The target was an anti-sigma factor antagonist from Bacillota.

Target sequence: MEVALTQKESCLIAALNGELDVATVPWARAQLEAALTPGIKGLVLDVSRVTFMDSSGLGFLLGRYRWFMERGGAVAVAGARSQVKRVLELSGLAKIMPVTATVKEALERVGREK

Starting minibinder: SLTKEERDKILTEMLRKVNKLVRKAKKKGLDMDKVMKIALKVGRYAFFAIDGYKKDFEKAQKYFKELERVVNG

Here is the predicted structure of the unmutated complex.
Amino acid sequence: MEVALTQKESCLIAALNGELDVATVPWARAQLEAALTPGIKGLVLDVSRVTFMDSSGLGFLLGRYRWFMERGGAVAVAGARSQVKRVLELSGLAKIMPVTATVKEALERVGREK
Amino acid sequence: SLTKEERDKILTEMLRKVNKLVRKAKKKGLDMDKVMKIALKVGRYAFFAIDGYKKDFEKAQKYFKELERVVNG
Repeated sequence: MEVALTQKESCLIAALNGELDVATVPWARAQLEAALTPGIKGLVLDVSRVTFMDSSGLGFLLGRYRWFMERGGAVAVAGARSQVKRVLELSGLAKIMPVTATVKEALERVGREK
Repeated sequence: SLTKEERDKILTEMLRKVNKLVRKAKKKGLDMDKVMKIALKVGRYAFFAIDGYKKDFEKAQKYFKELERVVNG
């Protein structure tokens, strides 16, 4: 699992690469937490290169959503494919946060909700 | 009372057991949409509990027990 972090204005973009599961989520969570600063109001989780996600992976996404929502922020998930898209559908994630095809669309959605 | 580290260890082990139960359910030919919906709730509340939300630890345990019943019983 690799995590690439970039910032655009007040939004952090986390690009995840590999498997997002019980073994890898602790490391991914630590990378995000280390990058959060008081000025960050939004998060885009780019999962376009995530090849597998289990219940821990979903829990990680929802934990970030809850953290940001409680602080007046916003979260979107971008680029879900194949098995990851299936997991997100079964979880009903799109009912609570934007799930978009592209990072650009996710950034627009996060910016509107700030 | 449990420390954060002890709680996190329990929740991580629970999530590994969830993965085993999901594989077992697939081998048994169970309704995998139903099974996965419950498994995903365990993940949801386990990670809320790791973030320090005490009531969510109990919810994670509740859905884990439900998953065990559906898969094993």

All structures and binding effects here are model predictions, and none was measured in an experiment.

The first candidate changed the binder's L to I at position 40 and F to Y at position 48. It was expected to bind more weakly than the starting design. L40, on the binder's second helix, had rested against the target's S55, L58, V87, L90 and S91, whereas I40 no longer reached S55 or V87. Y48 kept the old contacts with the target's L62, G63 and R66. A poorer fit for the beta-branched isoleucine is plausible, though the new hydroxyl could also have contributed.

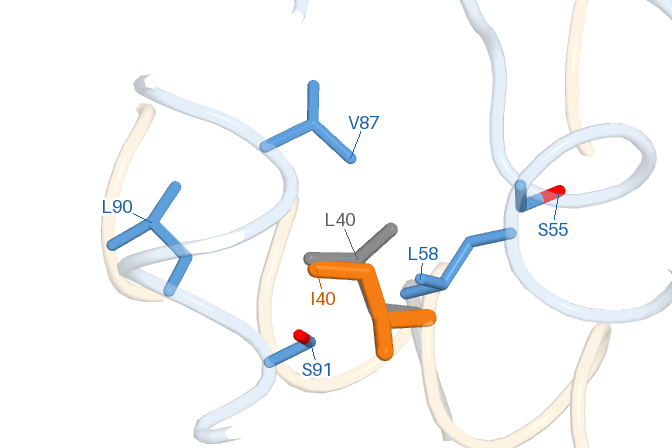
L to I at position 40 beside the target's S55, L58, V87, L90 and S91, with the old side chain gray, the new one orange and target residues blue. Only one of the repeated predictions is pictured each time, with dashes for its possible hydrogen bonds; only those that persist from model to model count as bonds in the text.

Next came F to K at position 48 alone. Its predicted effect on binding was strongly detrimental, and the binder could no longer be placed reliably. The ring had covered the target's L62, G63 and R66. Lysine probably fails to replace that flat, nonpolar surface, and it brings a positive charge toward an arginine.

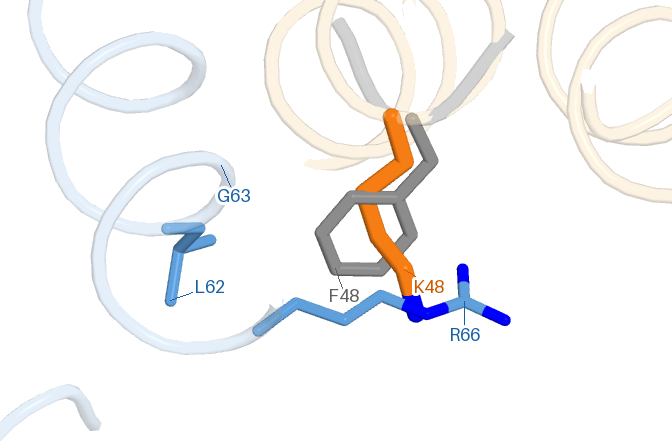
F to K at position 48, laid onto the earlier pose, with the target's L62, G63 and R66.

Introducing L to K at position 15, F to L at position 47 and Y to L at position 53 was predicted to lower binding sharply, leaving no dependable complex. On the binder's first helix, L15 had only grazed the target's V22, S55 and S56. F47 had lain against the target's V25, S56 and G59, while the loop residue Y53 had touched R66 and hydrogen-bonded to E70. Losing both rings may have been costly, but the substitutions could not be judged separately.

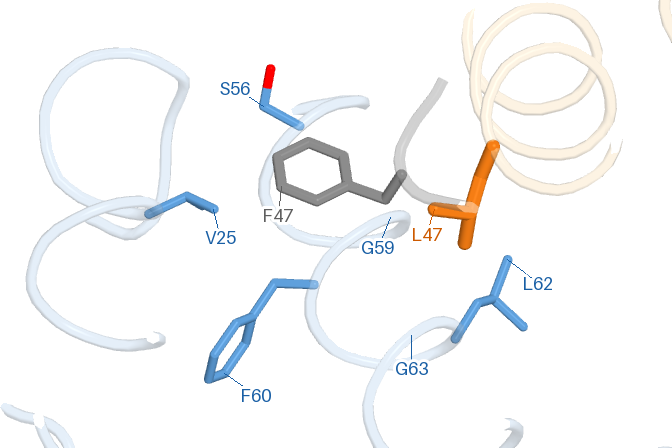
F to L at position 47 among the target's V25, S56, G59, F60, L62 and G63.

With T to F at position 12, L to Q at position 15 and A to V at position 39, the binder was predicted to bind far less avidly. Its placement was again uncertain. All the original residues had made only light contact, with T12 near the target's V22 and A39 near its S55. Crowding by the larger side chains at 12 and 39 is one possibility, as is the added polarity at 15.

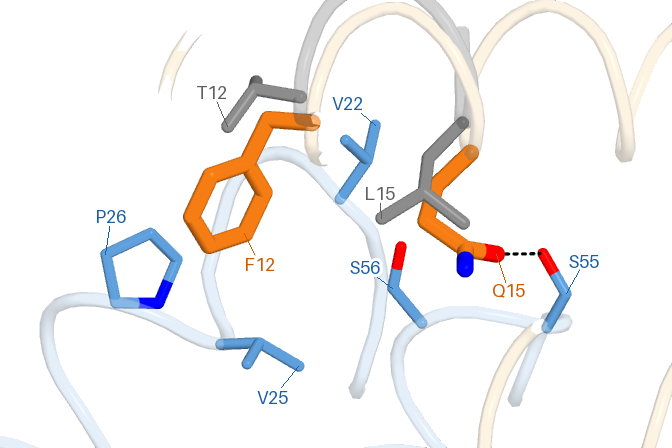
L to Q at position 15 and T to F at position 12, with the target's V22, V25, P26, S55 and S56.

Another candidate combined T to V at position 12, I to L at position 50 and E to K at position 58. It was expected to bind more weakly than the best design so far, still the starting one. Binder position 12 lost its faint contact with the target's V22, position 50 still skimmed the target's R29, and position 58 had no lasting contact either way. These small differences did not explain the decline.

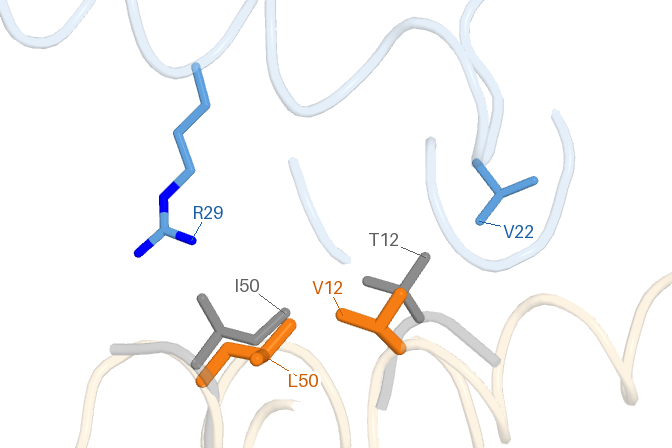
I to L at position 50 and T to V at position 12, near the target's V22 and R29.

The modelled effect of R to S at position 44 with F to H at position 48 was severely detrimental, and no trustworthy binding arrangement emerged. The binder's R44 and F48 had both leaned on the target's L62. Serine is much shorter than arginine and histidine more polar than phenylalanine, so together they probably covered that leucine poorly.

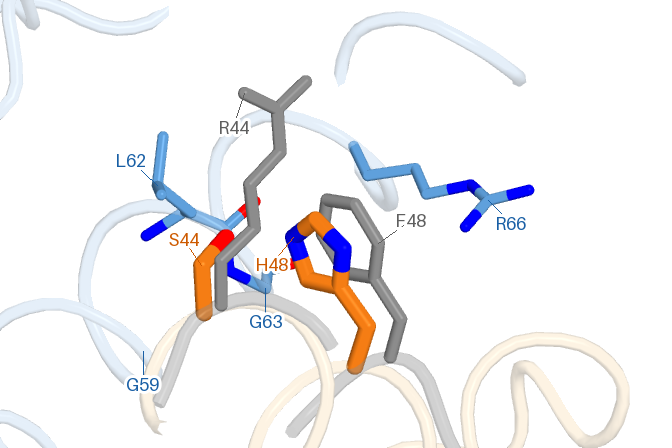
F to H at position 48 and R to S at position 44, laid onto the earlier pose, with the target's G59, L62, G63 and R66.

Introducing D to E at position 33, D to L at position 51 and D to N at position 56 was computed to reduce binding greatly, with the complex left poorly defined. Each binder aspartate had formed salt bridges with the target: D33 with R86, D51 with R29 and R64, and D56 with R66. Neutralizing 51 and 56 seems the likeliest cause, although lengthening 33 may have mattered too.

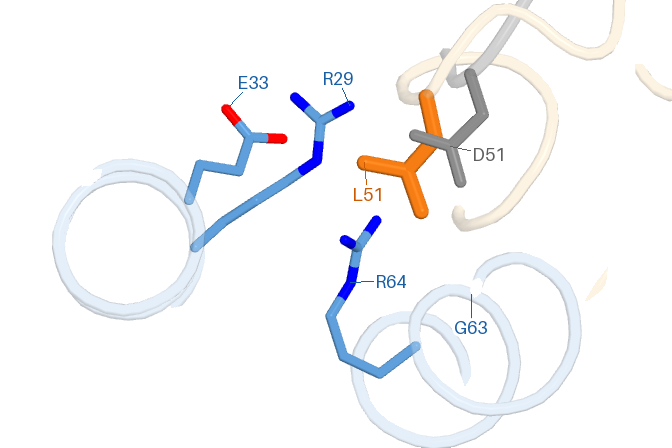
D to L at position 51, laid onto the earlier pose, with the target's R29, E33, G63 and R64.

With L to E at position 15 alone, the model predicted less avid binding. The glutamate hydrogen-bonded to the target's S55, as did the binder's backbone at A39 and G43. However, the binder's L40 lost touch with S55, its D51 lost the salt bridge to R29, and its Y53 no longer lay against E70. The new hydrogen bonds apparently did not repay those losses and the cost of taking a charge out of water.

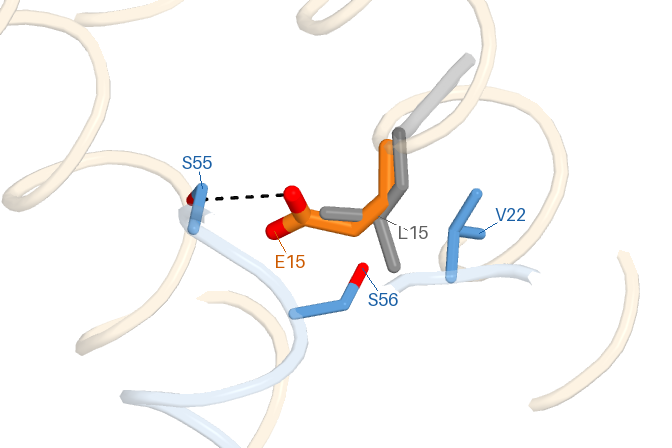
L to E at position 15 beside the target's V22, S55 and S56.

The next candidate, I to V at position 50, was expected to bind more weakly than the best design so far. Valine brushed the target's R29 just as isoleucine had, but the neighboring binder residue D51 lost its salt bridge to that arginine. The effect may therefore have been indirect.

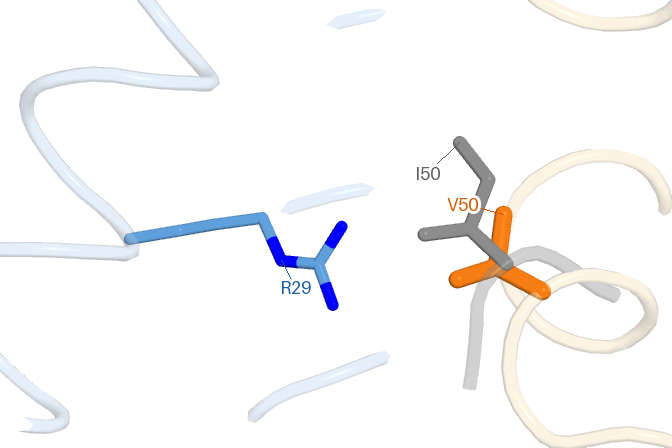
I to V at position 50 near the target's R29.

The predicted effect of A to N at position 39 was highly detrimental, and the binder had no convincing position on the target. The alanine had sat just within reach of the target's S55. Light contact need not mean spare room, and asparagine was probably too large or too polar for the gap.

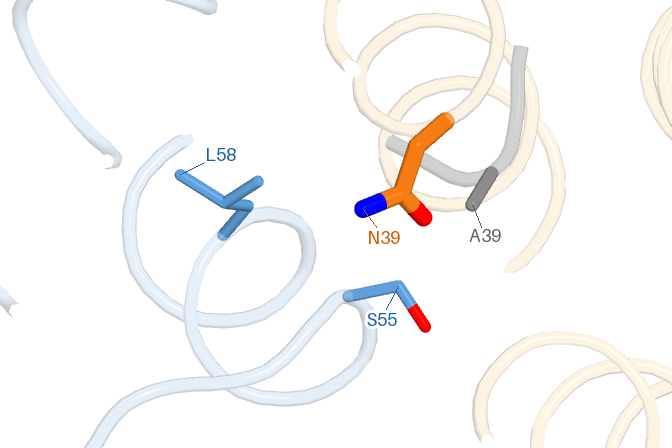
A to N at position 39 with the target's S55 and L58.

Introducing N to R at position 19 and Y to D at position 53 was expected to lower binding steeply, and the modelled complex became unreliable. The binder's N19 had hydrogen-bonded to the target's D54, and arginine, despite its complementary charge, may have been too long. Aspartate at 53 removed the ring and put a negative charge where tyrosine had met the target's E70. Either could have been responsible.

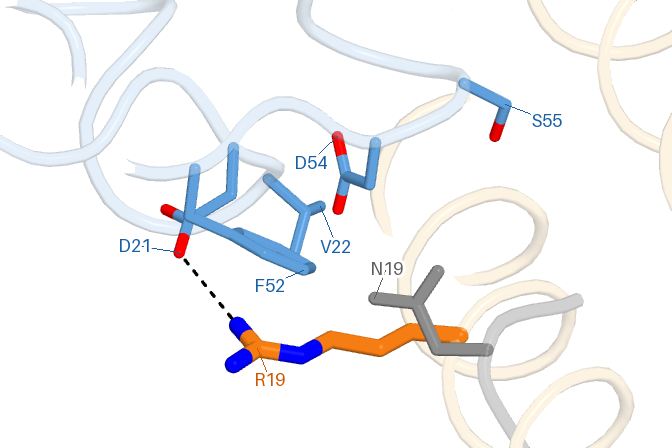
N to R at position 19 with the target's D21, V22, F52, D54 and S55.

With L to F at position 40, the binder was predicted to bind more avidly. Phenylalanine touched the same target residues as leucine: S55, L58, V87, L90 and S91. The larger ring presumably filled this mostly hydrophobic patch more completely, which also fits the shorter reach seen with isoleucine. This candidate became the best design so far.

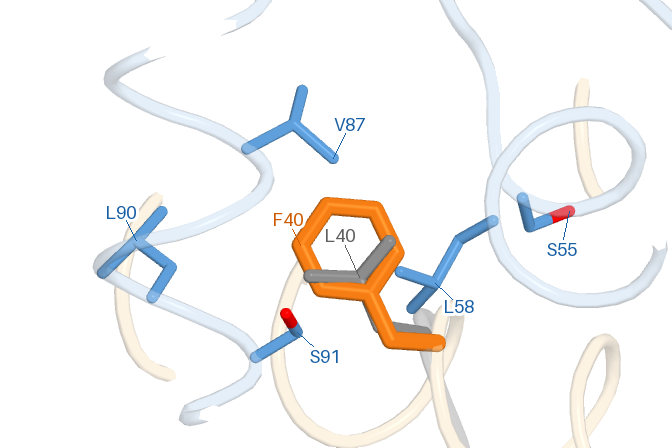
L to F at position 40 against the target's S55, L58, V87, L90 and S91.

The following candidate kept F40 and added L to M at position 15 and I to A at position 50. It was predicted to bind more tightly than the best design so far. Flexible, uncharged M15 settled against the target's S55, which leucine had only grazed, while A50 stayed lightly in touch with R29. The binder's K4 and D8 gained salt bridges to the target's E33 and R29, respectively, although binder D33 lost its link to R86. The credit could not be divided, and both substitutions were carried forward.

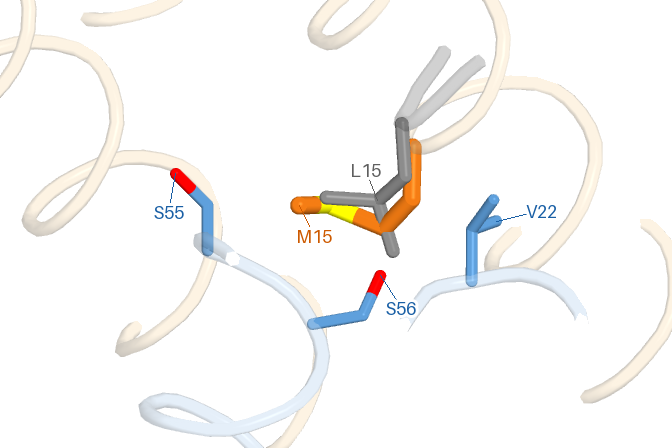
L to M at position 15 beside the target's V22, S55 and S56.

The computed effect of D to E at position 8, L to Y at position 11 and F to E at position 47 was favorable. E8 kept the salt bridge to the target's R29. Where L11 had hardly reached R29, Y11 lay against the target's V25 and P26 and hydrogen-bonded to S56. E47 gave up the old ring's contacts with V25 and S56, retained G59 and F60, and formed salt bridges with the target's R29 and R64. The binder's M15 also gained contact with V22, and its K4 was no longer close to the like-charged R29.

Tyrosine seemingly took over the surface that F47 had covered, freeing position 47 to pair with the arginines, though no substitution was tested alone. All three were kept.

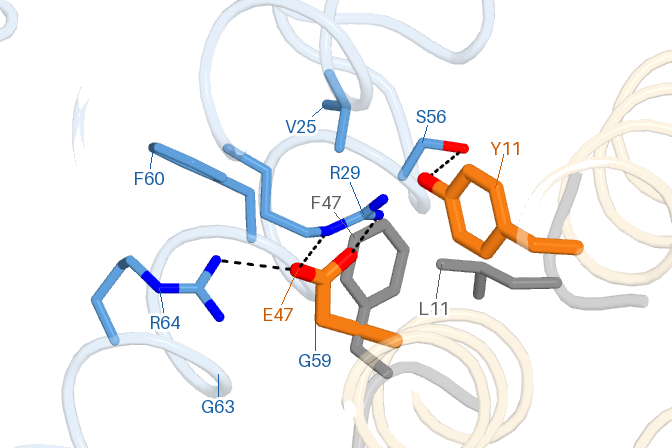
F to E at position 47 and L to Y at position 11, with the target's V25, R29, S56, G59, F60, G63 and R64.

Introducing R to Y at position 44 was predicted to lower binding greatly relative to that design. Tyrosine still touched the target's L62, and the binder's Y53 stopped resting against E70. A rigid ring may fit less well than arginine's flexible chain, but the contacts did not account for so large a drop.

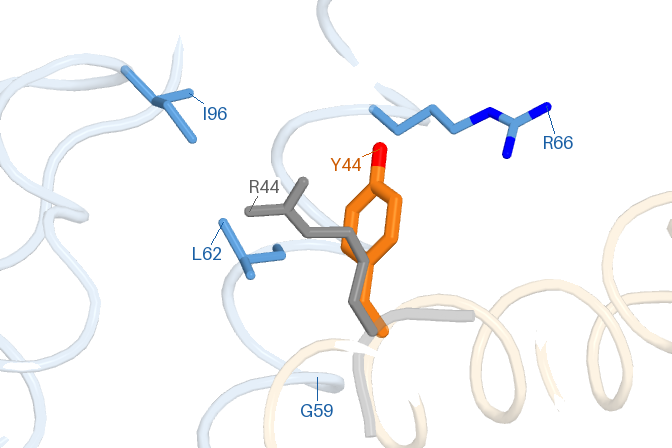
R to Y at position 44 with the target's G59, L62, R66 and I96.

With K to E at position 4 and E to D at position 47, the binder was expected to bind about as before. D47 kept the salt bridges to the target's R29 and R64 and its contact with G59, and now hydrogen-bonded to the backbone of F60. E4 replaced a salt bridge to the target's E33 with a like-charge approach. The binder's E8 gained contact with P26, while its A39 lost a backbone hydrogen bond to S55. Gains and losses may have cancelled, and neither substitution was kept.

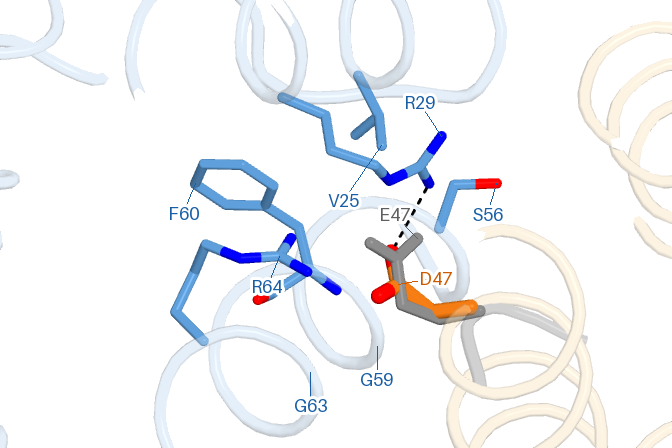
E to D at position 47 with the target's V25, R29, S56, G59, F60, G63 and R64.

The best design overall thus carried E8, Y11, M15, F40, E47 and A50. It was predicted to bind far better than the starting design, with a confidently modelled interface.

Final minibinder: SLTKEEREKIYTEMMRKVNKLVRKAKKKGLDMDKVMKIAFKVGRYAEFAADGYKKDFEKAQKYFKELERVVNG

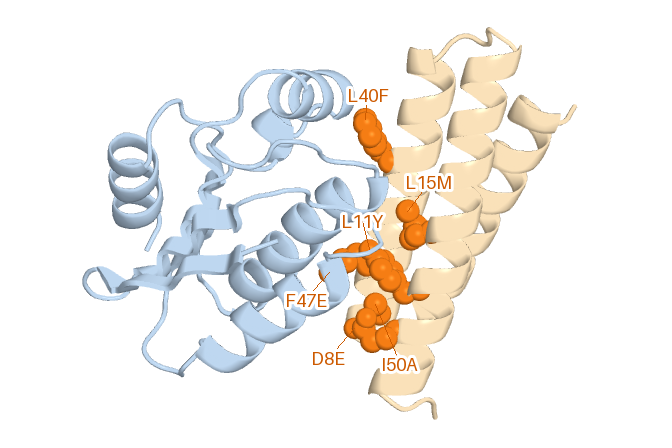
The final complex, with the target pale blue, the binder pale orange and side chains that differ from the start as orange spheres.

For this target, the predictions favor phenylalanine at binder position 40, against the target's L58, V87 and L90, and at 48, over L62 and G63. Tyrosine at 11 suits the target's V25, P26 and S56, with uncharged methionine at 15 beside V22 and S55. They also favor acidic binder residues facing the target's arginines: 8 toward R29, 47 and 51 toward R29 and R64, and 56 toward R66. The binder's N19 and Y53 supply hydrogen bonds to the target's D54 and E70. Many of these preferences rest on grouped substitutions.

The clearest things to avoid, each predicted to weaken binding on its own, are lysine at binder position 48, asparagine in place of the small A39, tyrosine in place of R44, glutamate at 15 and valine at 50.